# Reading a minibinder interface on a psyllid Tprkb-like protein

The target, an EKC/KEOPS complex subunit Tprkb-like protein from Psyllidae, has this sequence: MIDNIHQTPLENKSHIAYQVLLTNVKNTKQLRELIFANQLNCCLIKPKLIVDPWIVSVAANRALESELANTMITKSIYTETLYNLSSSKNISESLKQFSVQDDESDVLAMVITCDVTGEEMGNVIKQIEGNIVPIEKLKDIVDEKLVCKLHGINEKELKVSDLSNSVLAHMSYKEFK

The starting design is a 75-residue minibinder: METSREIVLDAAAEGRVLNLVTLPDDKGEEKTLVMVEEGDKPLVFVFLKDSDEALGIYQFVRSSDGASAITIKVN

Computed backbone of the complex, before any changes:
């Protein structure tokens, strides 16, 4: 359990982004219903779109900065994280693309919190009916072709860059479109 | 004072360019994204065509224990 929790201290030092990768999740529909009802506070991200958990940490940090500056454009820090993961300026499209859907069984769970003990993530995990796996298993789940398609990354770019750096560049470019 | 283009050209000469792509904006105006390695911290530059100054500079920091990200400025 603890061995499989990815932690990233965020820039303001008071918050941590926690990530846990789960497979064979049986209750994704119920989890989404709990989130929509504000009875579960987390982000459920499609692992097939995540090249590196650090990318999620970048998106989460930007969401926290926007919340603290009162400049968020979506309803919550978690929807803001999903928006920041996307290269699209369309909020609805970004949320639909990166958030797990009812019929999906691979889940990357993410929590942003001041809780340094990991108890808040632990309480979230208790509600997920699935198998916790090492975060390194993302490499076996990620669909790199789909990632390139969604971000508009072509083969010429990948000759001089790795995919993780390309995703970060395209995420950053969204502000200049 | 060294311009953003001079920084990129120096990085290219030293083999420190991590990413180079030209993308249109919503108005069809082309911008060039260049990611340059500076120690452990990649920098992303966005240029207008034929401009010597970046519209924005991003710095990403990854530590041995995890990752943090910072946005340093937009010009």
């Amino acid at each position: 359990m603890i061995d499989n929790i990815h932690q990233t201290p965020l820039e303001n030092k008071s918050h941590i982004a926690y990530q846990v990768l789960l497979t064979n999740v049986k209750n994704t529909k119920q989890l989404r219903e709990l989130i929509f009802a504000n009875q579960l506070n987390c982000c459920l991200i499609k692992p097939k779109l995540i090249v590196d958990p650090w990318i999620v940490s970048v998106a989460a940090n930007r969401a926290l900065e926007s919340e603290l500056a009162n400049t968020m454009i979506t309803k919550s820090i978690y929807t803001e994280t999903l928006y920041n993961l996307s290269s699209s300026k369309n909020i609805s499209e970004s949320l639909k693309q990166f958030s797990v859907q009812d019929d999906e069984s691979d889940v990357l769970a993410m929590v942003i919190t001041c809780d340094v003990t990991g108890e808040e993530m632990g309480n979230v995990i208790k509600q997920i009916e699935g198998n916790i796996v090492p975060i390194e298993k993302l490499k076996d789940i990620v669909d790199e072709k789909l990632v390139c398609k969604l971000h508009g990354i072509n083969e010429k770019e990948l000759k001089v860059s790795d995919l993780s750096n390309s995703v970060l560049a395209h995420m950053s470019y969204k502000e200049f479109k | 004072m060294e311009t953003s283009r001079e920084i990129v050209l120096d990085a290219a000469a030293e083999g420190r360019v991590l990413n180079l792509v030209t993308l249109p904006d919503d108005k069809g105006e082309e911008k060039t994204l260049v990611m340059v390695e500076e120690g452990d911290k990649p920098l992303v530059f966005v240029f207008l065509k034929d401009s010597d100054e970046a519209l924005g500079i991003y710095q990403f920091v990854r530590s041995s224990d995890g990752a943090s990200a910072i946005t340093i400025k937009v010009n």

The site is mostly helical. One side offers target Ala169, Ser172, Tyr173, Glu175 and Phe176, with Glu157 and Ser161 farther along. The other offers target Trp54 and Val58, with Asp52 and Glu11 in nearby loops. The binder meets both with its strands and loops.

All structures and outcomes here come from prediction, so effects on binding are plausible guesses that nobody has measured. Each mutant is compared with the parent, meaning the best design up to that point.

## The strands and a flanking loop

What does p.Leu33Val do in the binder's second strand?

Result: The mutant outperforms the starting design in silico and becomes the parent. Valine keeps leucine's contacts with target Ala169 and Tyr173, while binder Met35 gains target Leu168 and binder Val46 gains target Tyr173. A smaller side chain that is well suited to strands may let its neighbours settle closer.

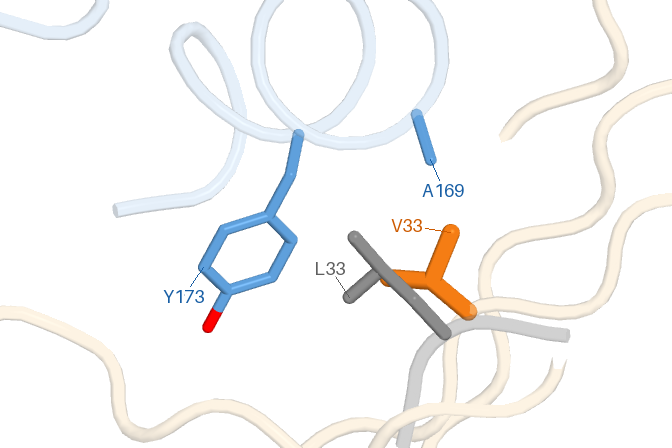
The p.Leu33Val replacement beside target Ala169 and Tyr173, with the old side chain gray, the new one orange and target residues blue. Here and below, any dashes link polar atoms that lie close in one sampled model; the text follows the consensus of the predictions, so the two can differ.

How does p.Arg62Lys fare in the loop after the fourth strand?

Result: It underperforms in silico. Both side chains rest against target Trp54 and both are positive, so the contacts leave the difference unexplained. Arginine's flat guanidinium group may suit this aromatic neighbourhood better than lysine's amine.

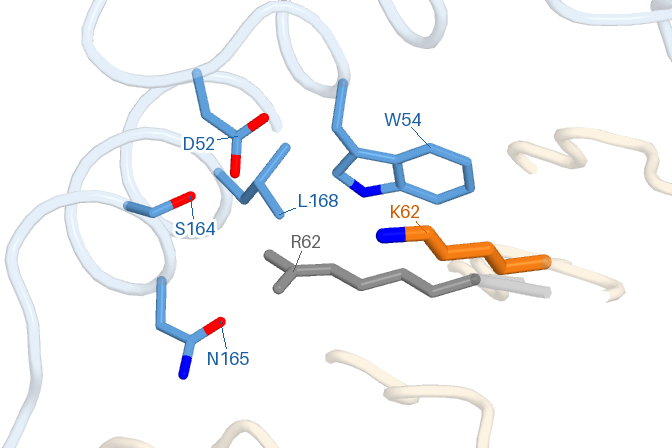
The p.Arg62Lys replacement with target Asp52, Trp54 and Leu168.

What follows from p.Asp25Glu in the first strand?

Result: In silico, the mutant underperforms the parent. Aspartate lies against target Lys177 and hydrogen-bonds through its backbone to target Tyr173, whereas glutamate makes no lasting contact. The binder repositions, picking up some new packing but loosening its first strand from target Glu157 and Ser161. Even one extra methylene seems to disturb the fit.

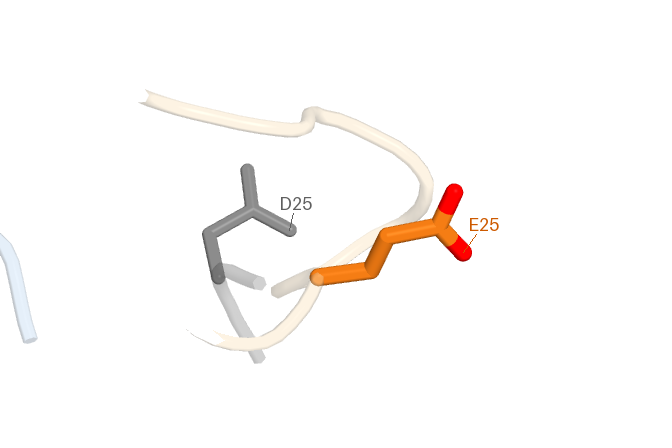
The p.Asp25Glu replacement, with the old binder overlaid on the new pose and no target residue near enough to draw.

What happens with p.Arg62Ile, back in the loop?

Result: This mutant underperforms in silico. Isoleucine loses arginine's contact with target Trp54, although binder Tyr58 gains a hydrogen bond to the backbone of target Ser172. A short, branched hydrophobe is apparently a poor substitute for arginine's long, charged side chain.

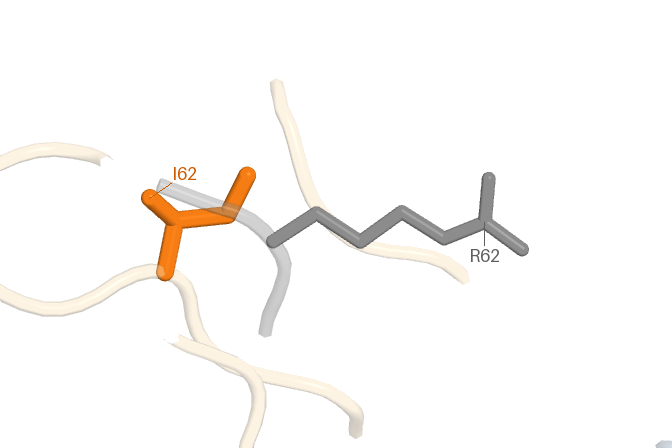
The p.Arg62Ile replacement, with the old binder overlaid on the new pose and no target residue within drawing range.

## The first and fourth strands

Does p.Leu18Thr, in the first strand, make a difference?

Result: The mutant is level with the parent in silico, and leucine stays. Either residue hydrogen-bonds to target Ser161 through the binder's backbone, which probably explains why the side chain matters little.

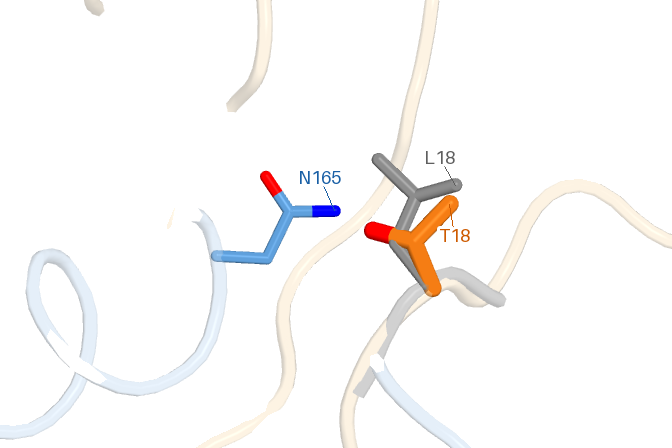
The p.Leu18Thr replacement near target Asn165.

What is the effect of p.Leu55Tyr in the fourth strand?

Result: It underperforms the parent in silico. Tyrosine touches target Phe176 as leucine does, but the binder sits differently. Binder Asn19 gains hydrogen bonds to target Ser161 and Ser166, while binder Tyr58 lets go of target Glu175 and Phe176. The larger ring may crowd this patch.

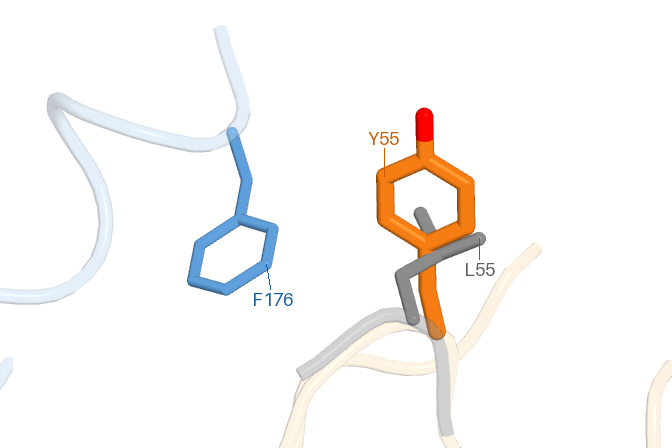
The p.Leu55Tyr replacement next to target Phe176.

Farther along that strand, how does p.Phe60Ile do?

Result: The replacement underperforms in silico. Phenylalanine lies against target Trp54 and Val58, but isoleucine touches target Leu168 instead. Hydrophobicity alone seems insufficient, and the ring's reach and broad face probably matter.

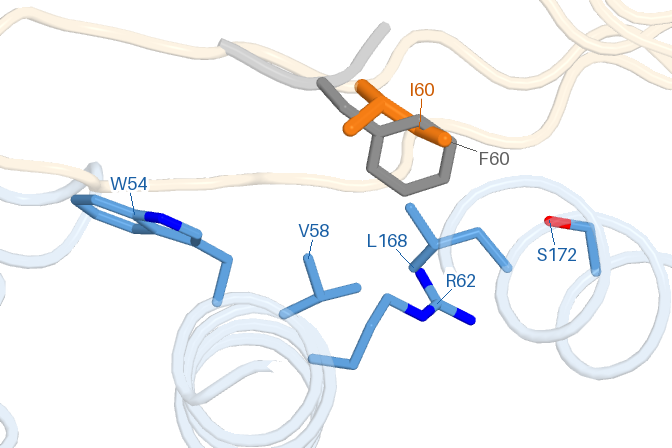
The p.Phe60Ile replacement among target Trp54, Val58 and Leu168.

What does p.Asn19His bring to the first strand?

Result: The mutant underperforms in silico. Histidine keeps asparagine's contacts with target Glu157 and Ser161, adding a hydrogen bond to the latter and packing against target Ser166. Elsewhere, binder Met35 loses target Ala169 and binder Tyr58 no longer packs against target Glu175. The local gain may come at the expense of the wider fit.

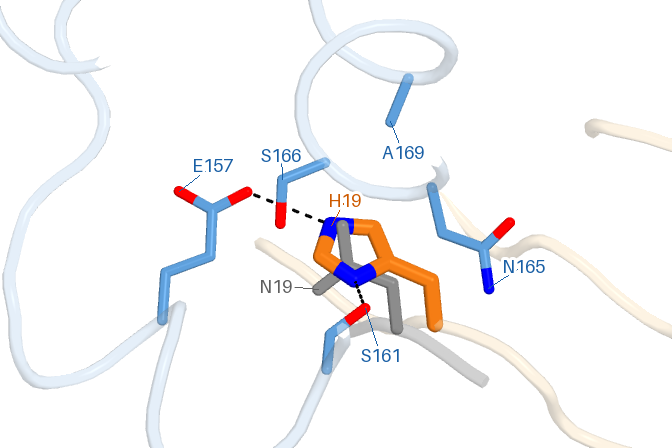
The p.Asn19His replacement with target Glu157, Ser161 and Ser166.

## The loops and neighbouring strands

What happens when p.Val46Ile, p.Val61Asn, p.Ala69Val and p.Ile72Arg come together?

Result: The mutant outperforms the parent by a wide margin in silico, and all four replacements carry forward. The clearest change is at binder loop position 69, where alanine only grazes target Glu11 but valine nestles against target Trp54, Ser57, Val58 and Asn61.

In the third strand, binder Ile46 keeps valine's contacts with target Tyr173 and Phe176. Binder position 61, in the fourth strand, still just brushes target Trp54. In the fifth, binder Arg72 loses isoleucine's faint contacts with target Arg62 and Glu65. Binder Tyr58 also stops packing against target Glu175. Better filling of the Trp54 patch is a plausible explanation, but no replacement is tested alone.

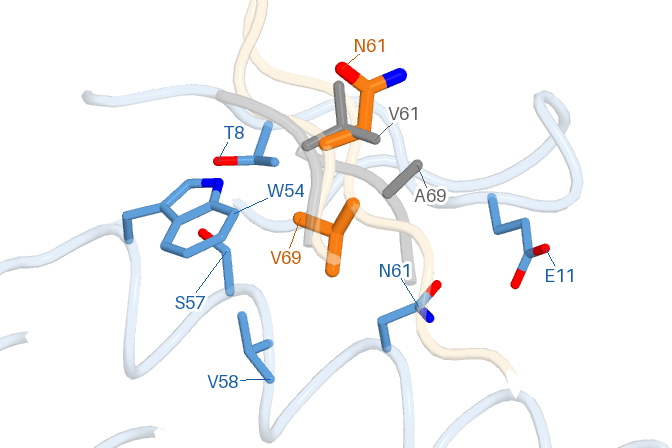
The p.Ala69Val and p.Val61Asn replacements, with target Trp54, Ser57, Val58 and Asn61 among the residues drawn.

Does p.Ser51Glu matter in the loop between the third and fourth strands?

Result: In silico it underperforms the new parent. Neither residue holds a contact with the target, so the interface offers no explanation.

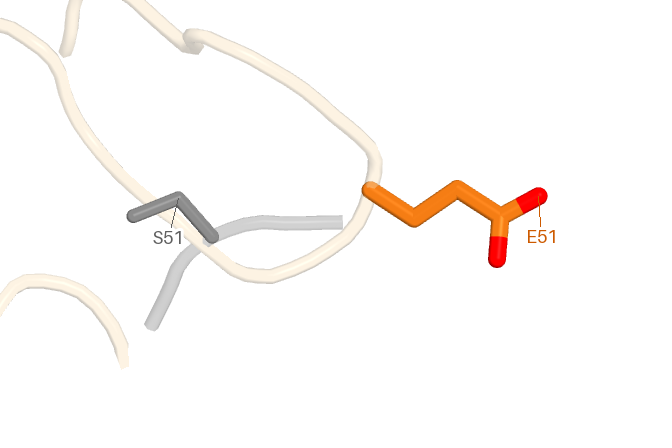
The p.Ser51Glu replacement, with the old binder overlaid on the new pose and no target residue close enough to show.

How does the loop respond to p.Arg62Ala?

Result: The mutant underperforms badly in silico. In this parent, binder Arg62 both touches target Trp54 and forms a salt bridge with target Asp52. Alanine keeps only the Trp54 contact. Losing the bridge probably contributes, but lysine and isoleucine also fall short in a parent that lacks it, so arginine's shape is likely to count too.

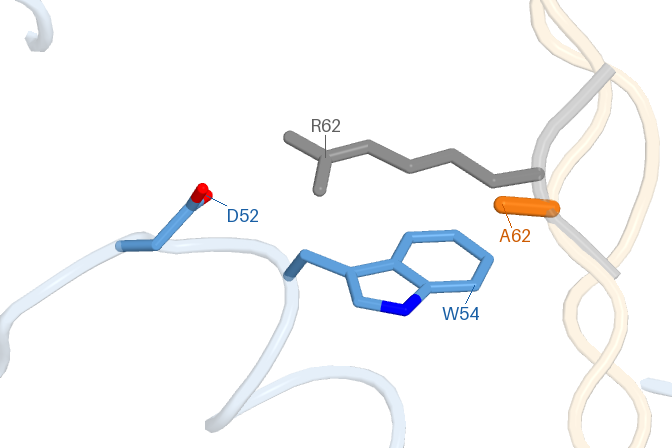
The p.Arg62Ala replacement beside target Asp52 and Trp54.

What comes of combining p.Glu29His, p.Val33Leu, p.Tyr58Glu and p.Ala67Lys?

Result: Together they underperform in silico. Binder Tyr58 packs against target Arg62, Ser172 and Phe176 and hydrogen-bonds to target Glu175. Glutamate trades all this for a salt bridge with target Arg62 and a hydrogen bond to target Ser172.

Binder Leu33 regains target Ala169 but reverses an earlier favourable replacement. Binder position 29, in the second strand, stays clear of the target, and loop residue Lys67 only skims target Thr8, where alanine also brushes Pro9 and Trp54. Lost aromatic packing may be costly, though the effects cannot be separated.

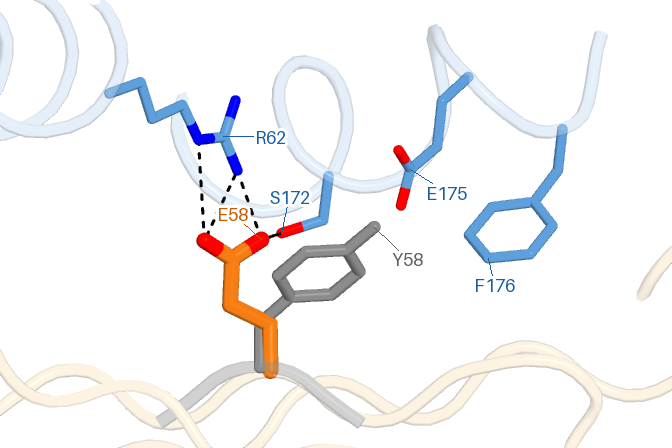
The p.Tyr58Glu replacement with target Arg62, Ser172, Glu175 and Phe176.

## Around target Tyr173, Phe176 and Pro9

How does p.Lys31Tyr play out in the second strand?

Result: It heavily underperforms the parent in silico. Tyrosine still lies against target Tyr173 but lacks lysine's hydrogen bond to the backbone of target Phe176. Binder Asp26 also loses its salt bridge with target Lys89 and its contact with target Lys177, while binder Tyr58 regains packing against target Glu175. Lysine's flexible chain and terminal amine seem to secure this end of the interface.

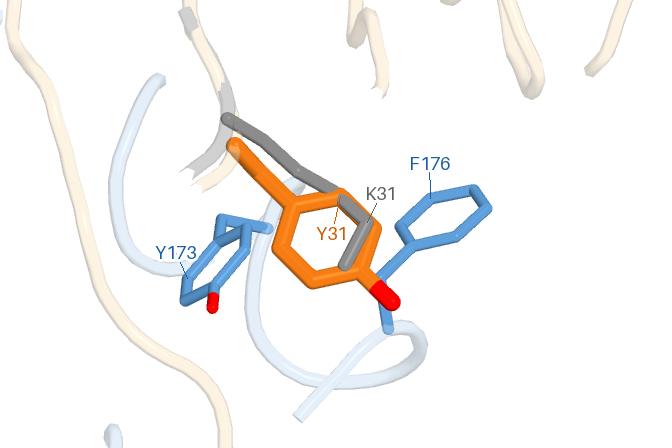
The p.Lys31Tyr replacement beside target Tyr173 and Phe176.

What about p.Ile46Phe, p.Ser68Ala, p.Ile70Lys and p.Lys73Tyr as a set?

Result: The combination underperforms in silico. In the fifth strand, binder Tyr73 gives up lysine's salt bridge with target Glu175, while position 70 keeps touching target Glu11. Binder Phe46 adds target Ser172 to its contacts as binder Val44 loses it, and loop position 68 remains peripheral. The missing charge pair and the extra bulk at 46 are both suspects, but neither is isolated.

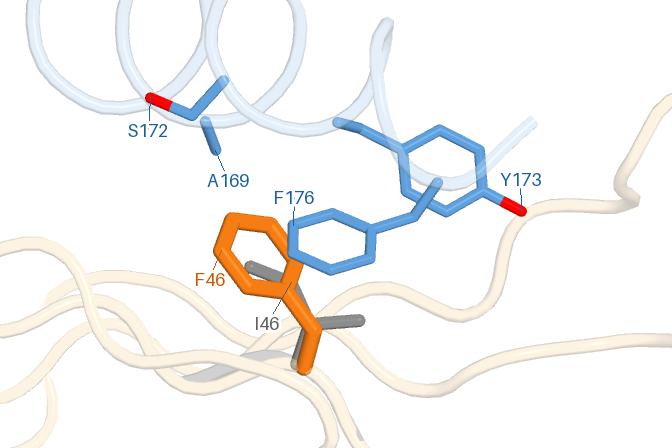
The p.Ile46Phe replacement among target Ala169, Ser172, Tyr173 and Phe176.

What does p.Pro42Thr do in the third strand?

Result: The mutant outperforms the parent in silico and takes its place. The contacts do not show why, since neither residue engages the target and binder Val44 loses target Ser172. Threonine generally suits strands better than proline, so the benefit may lie in the binder's own fold.

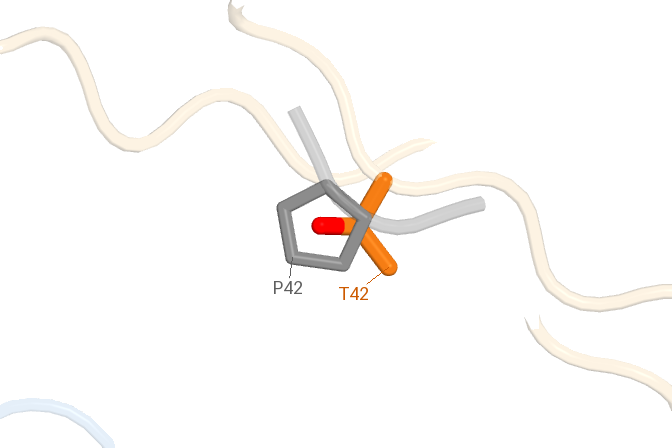
The p.Pro42Thr replacement, with no target residue near enough to draw.

How does p.Ser68Met fare in the loop before the fifth strand?

Result: Mutant and parent perform about equally in silico, so serine remains. Serine touches only target Pro9. Methionine makes a backbone hydrogen bond to that residue and spreads over target Thr8, Leu10, Trp54, Ser57, Val58 and Asn61. However, binder Arg62 loses its salt bridge with target Asp52, and binder Arg72 approaches the like-charged target Arg62. Gains and losses may cancel.

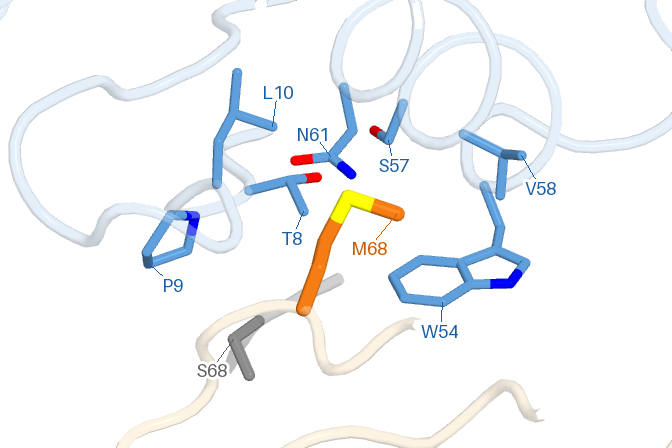
The p.Ser68Met replacement with target Pro9, Trp54, Val58 and Asn61.

## The interface as a whole

The best design carries p.Leu33Val, p.Pro42Thr, p.Val46Ile, p.Val61Asn, p.Ala69Val and p.Ile72Arg. It far outperforms the starting design in silico, and its interface is predicted with confidence.

Its sequence is: METSREIVLDAAAEGRVLNLVTLPDDKGEEKTVVMVEEGDKTLVFIFLKDSDEALGIYQFNRSSDGASVITRKVN

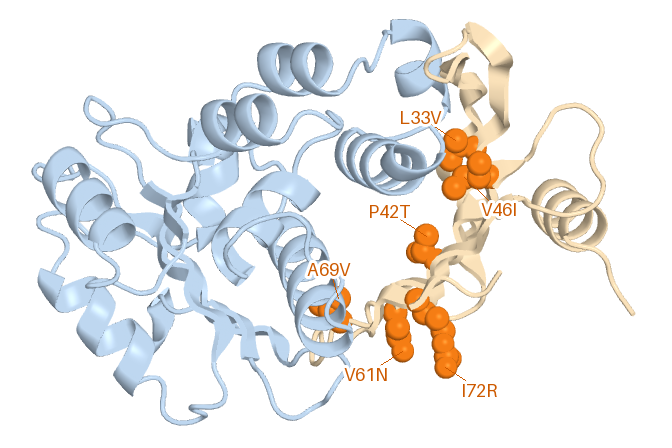
The final complex, with the target pale blue, the binder pale orange and side chains that differ from the start shown as orange spheres.

Around target Tyr173 and Phe176, the predictions favor moderately sized hydrophobes: binder Val33 and Leu55, alongside Ile46. Binder Tyr58 adds a ring that both packs and hydrogen-bonds. At target Trp54 and Val58, they favor the aromatic Phe60 and the long, positive Arg62, which can also reach target Asp52. Binder Val69 fills out that patch, although its benefit is seen only as part of a group.

At the polar edges, the predictions favor compact Asn19 and Asp25 on the binder, with Lys31 reaching the backbone of target Phe176. Binder Lys73 pairs with target Glu175, though it is never tested alone. Away from the target, binder Thr42 and Ser51 are preferred to proline and glutamate, respectively.

The predictions argue against larger side chains at binder positions 19 and 25, tyrosine at 31 or 55, isoleucine at 60, and any of the tested substitutes for Arg62. They also suggest that extra contacts at one position are worth little if contacts elsewhere come undone.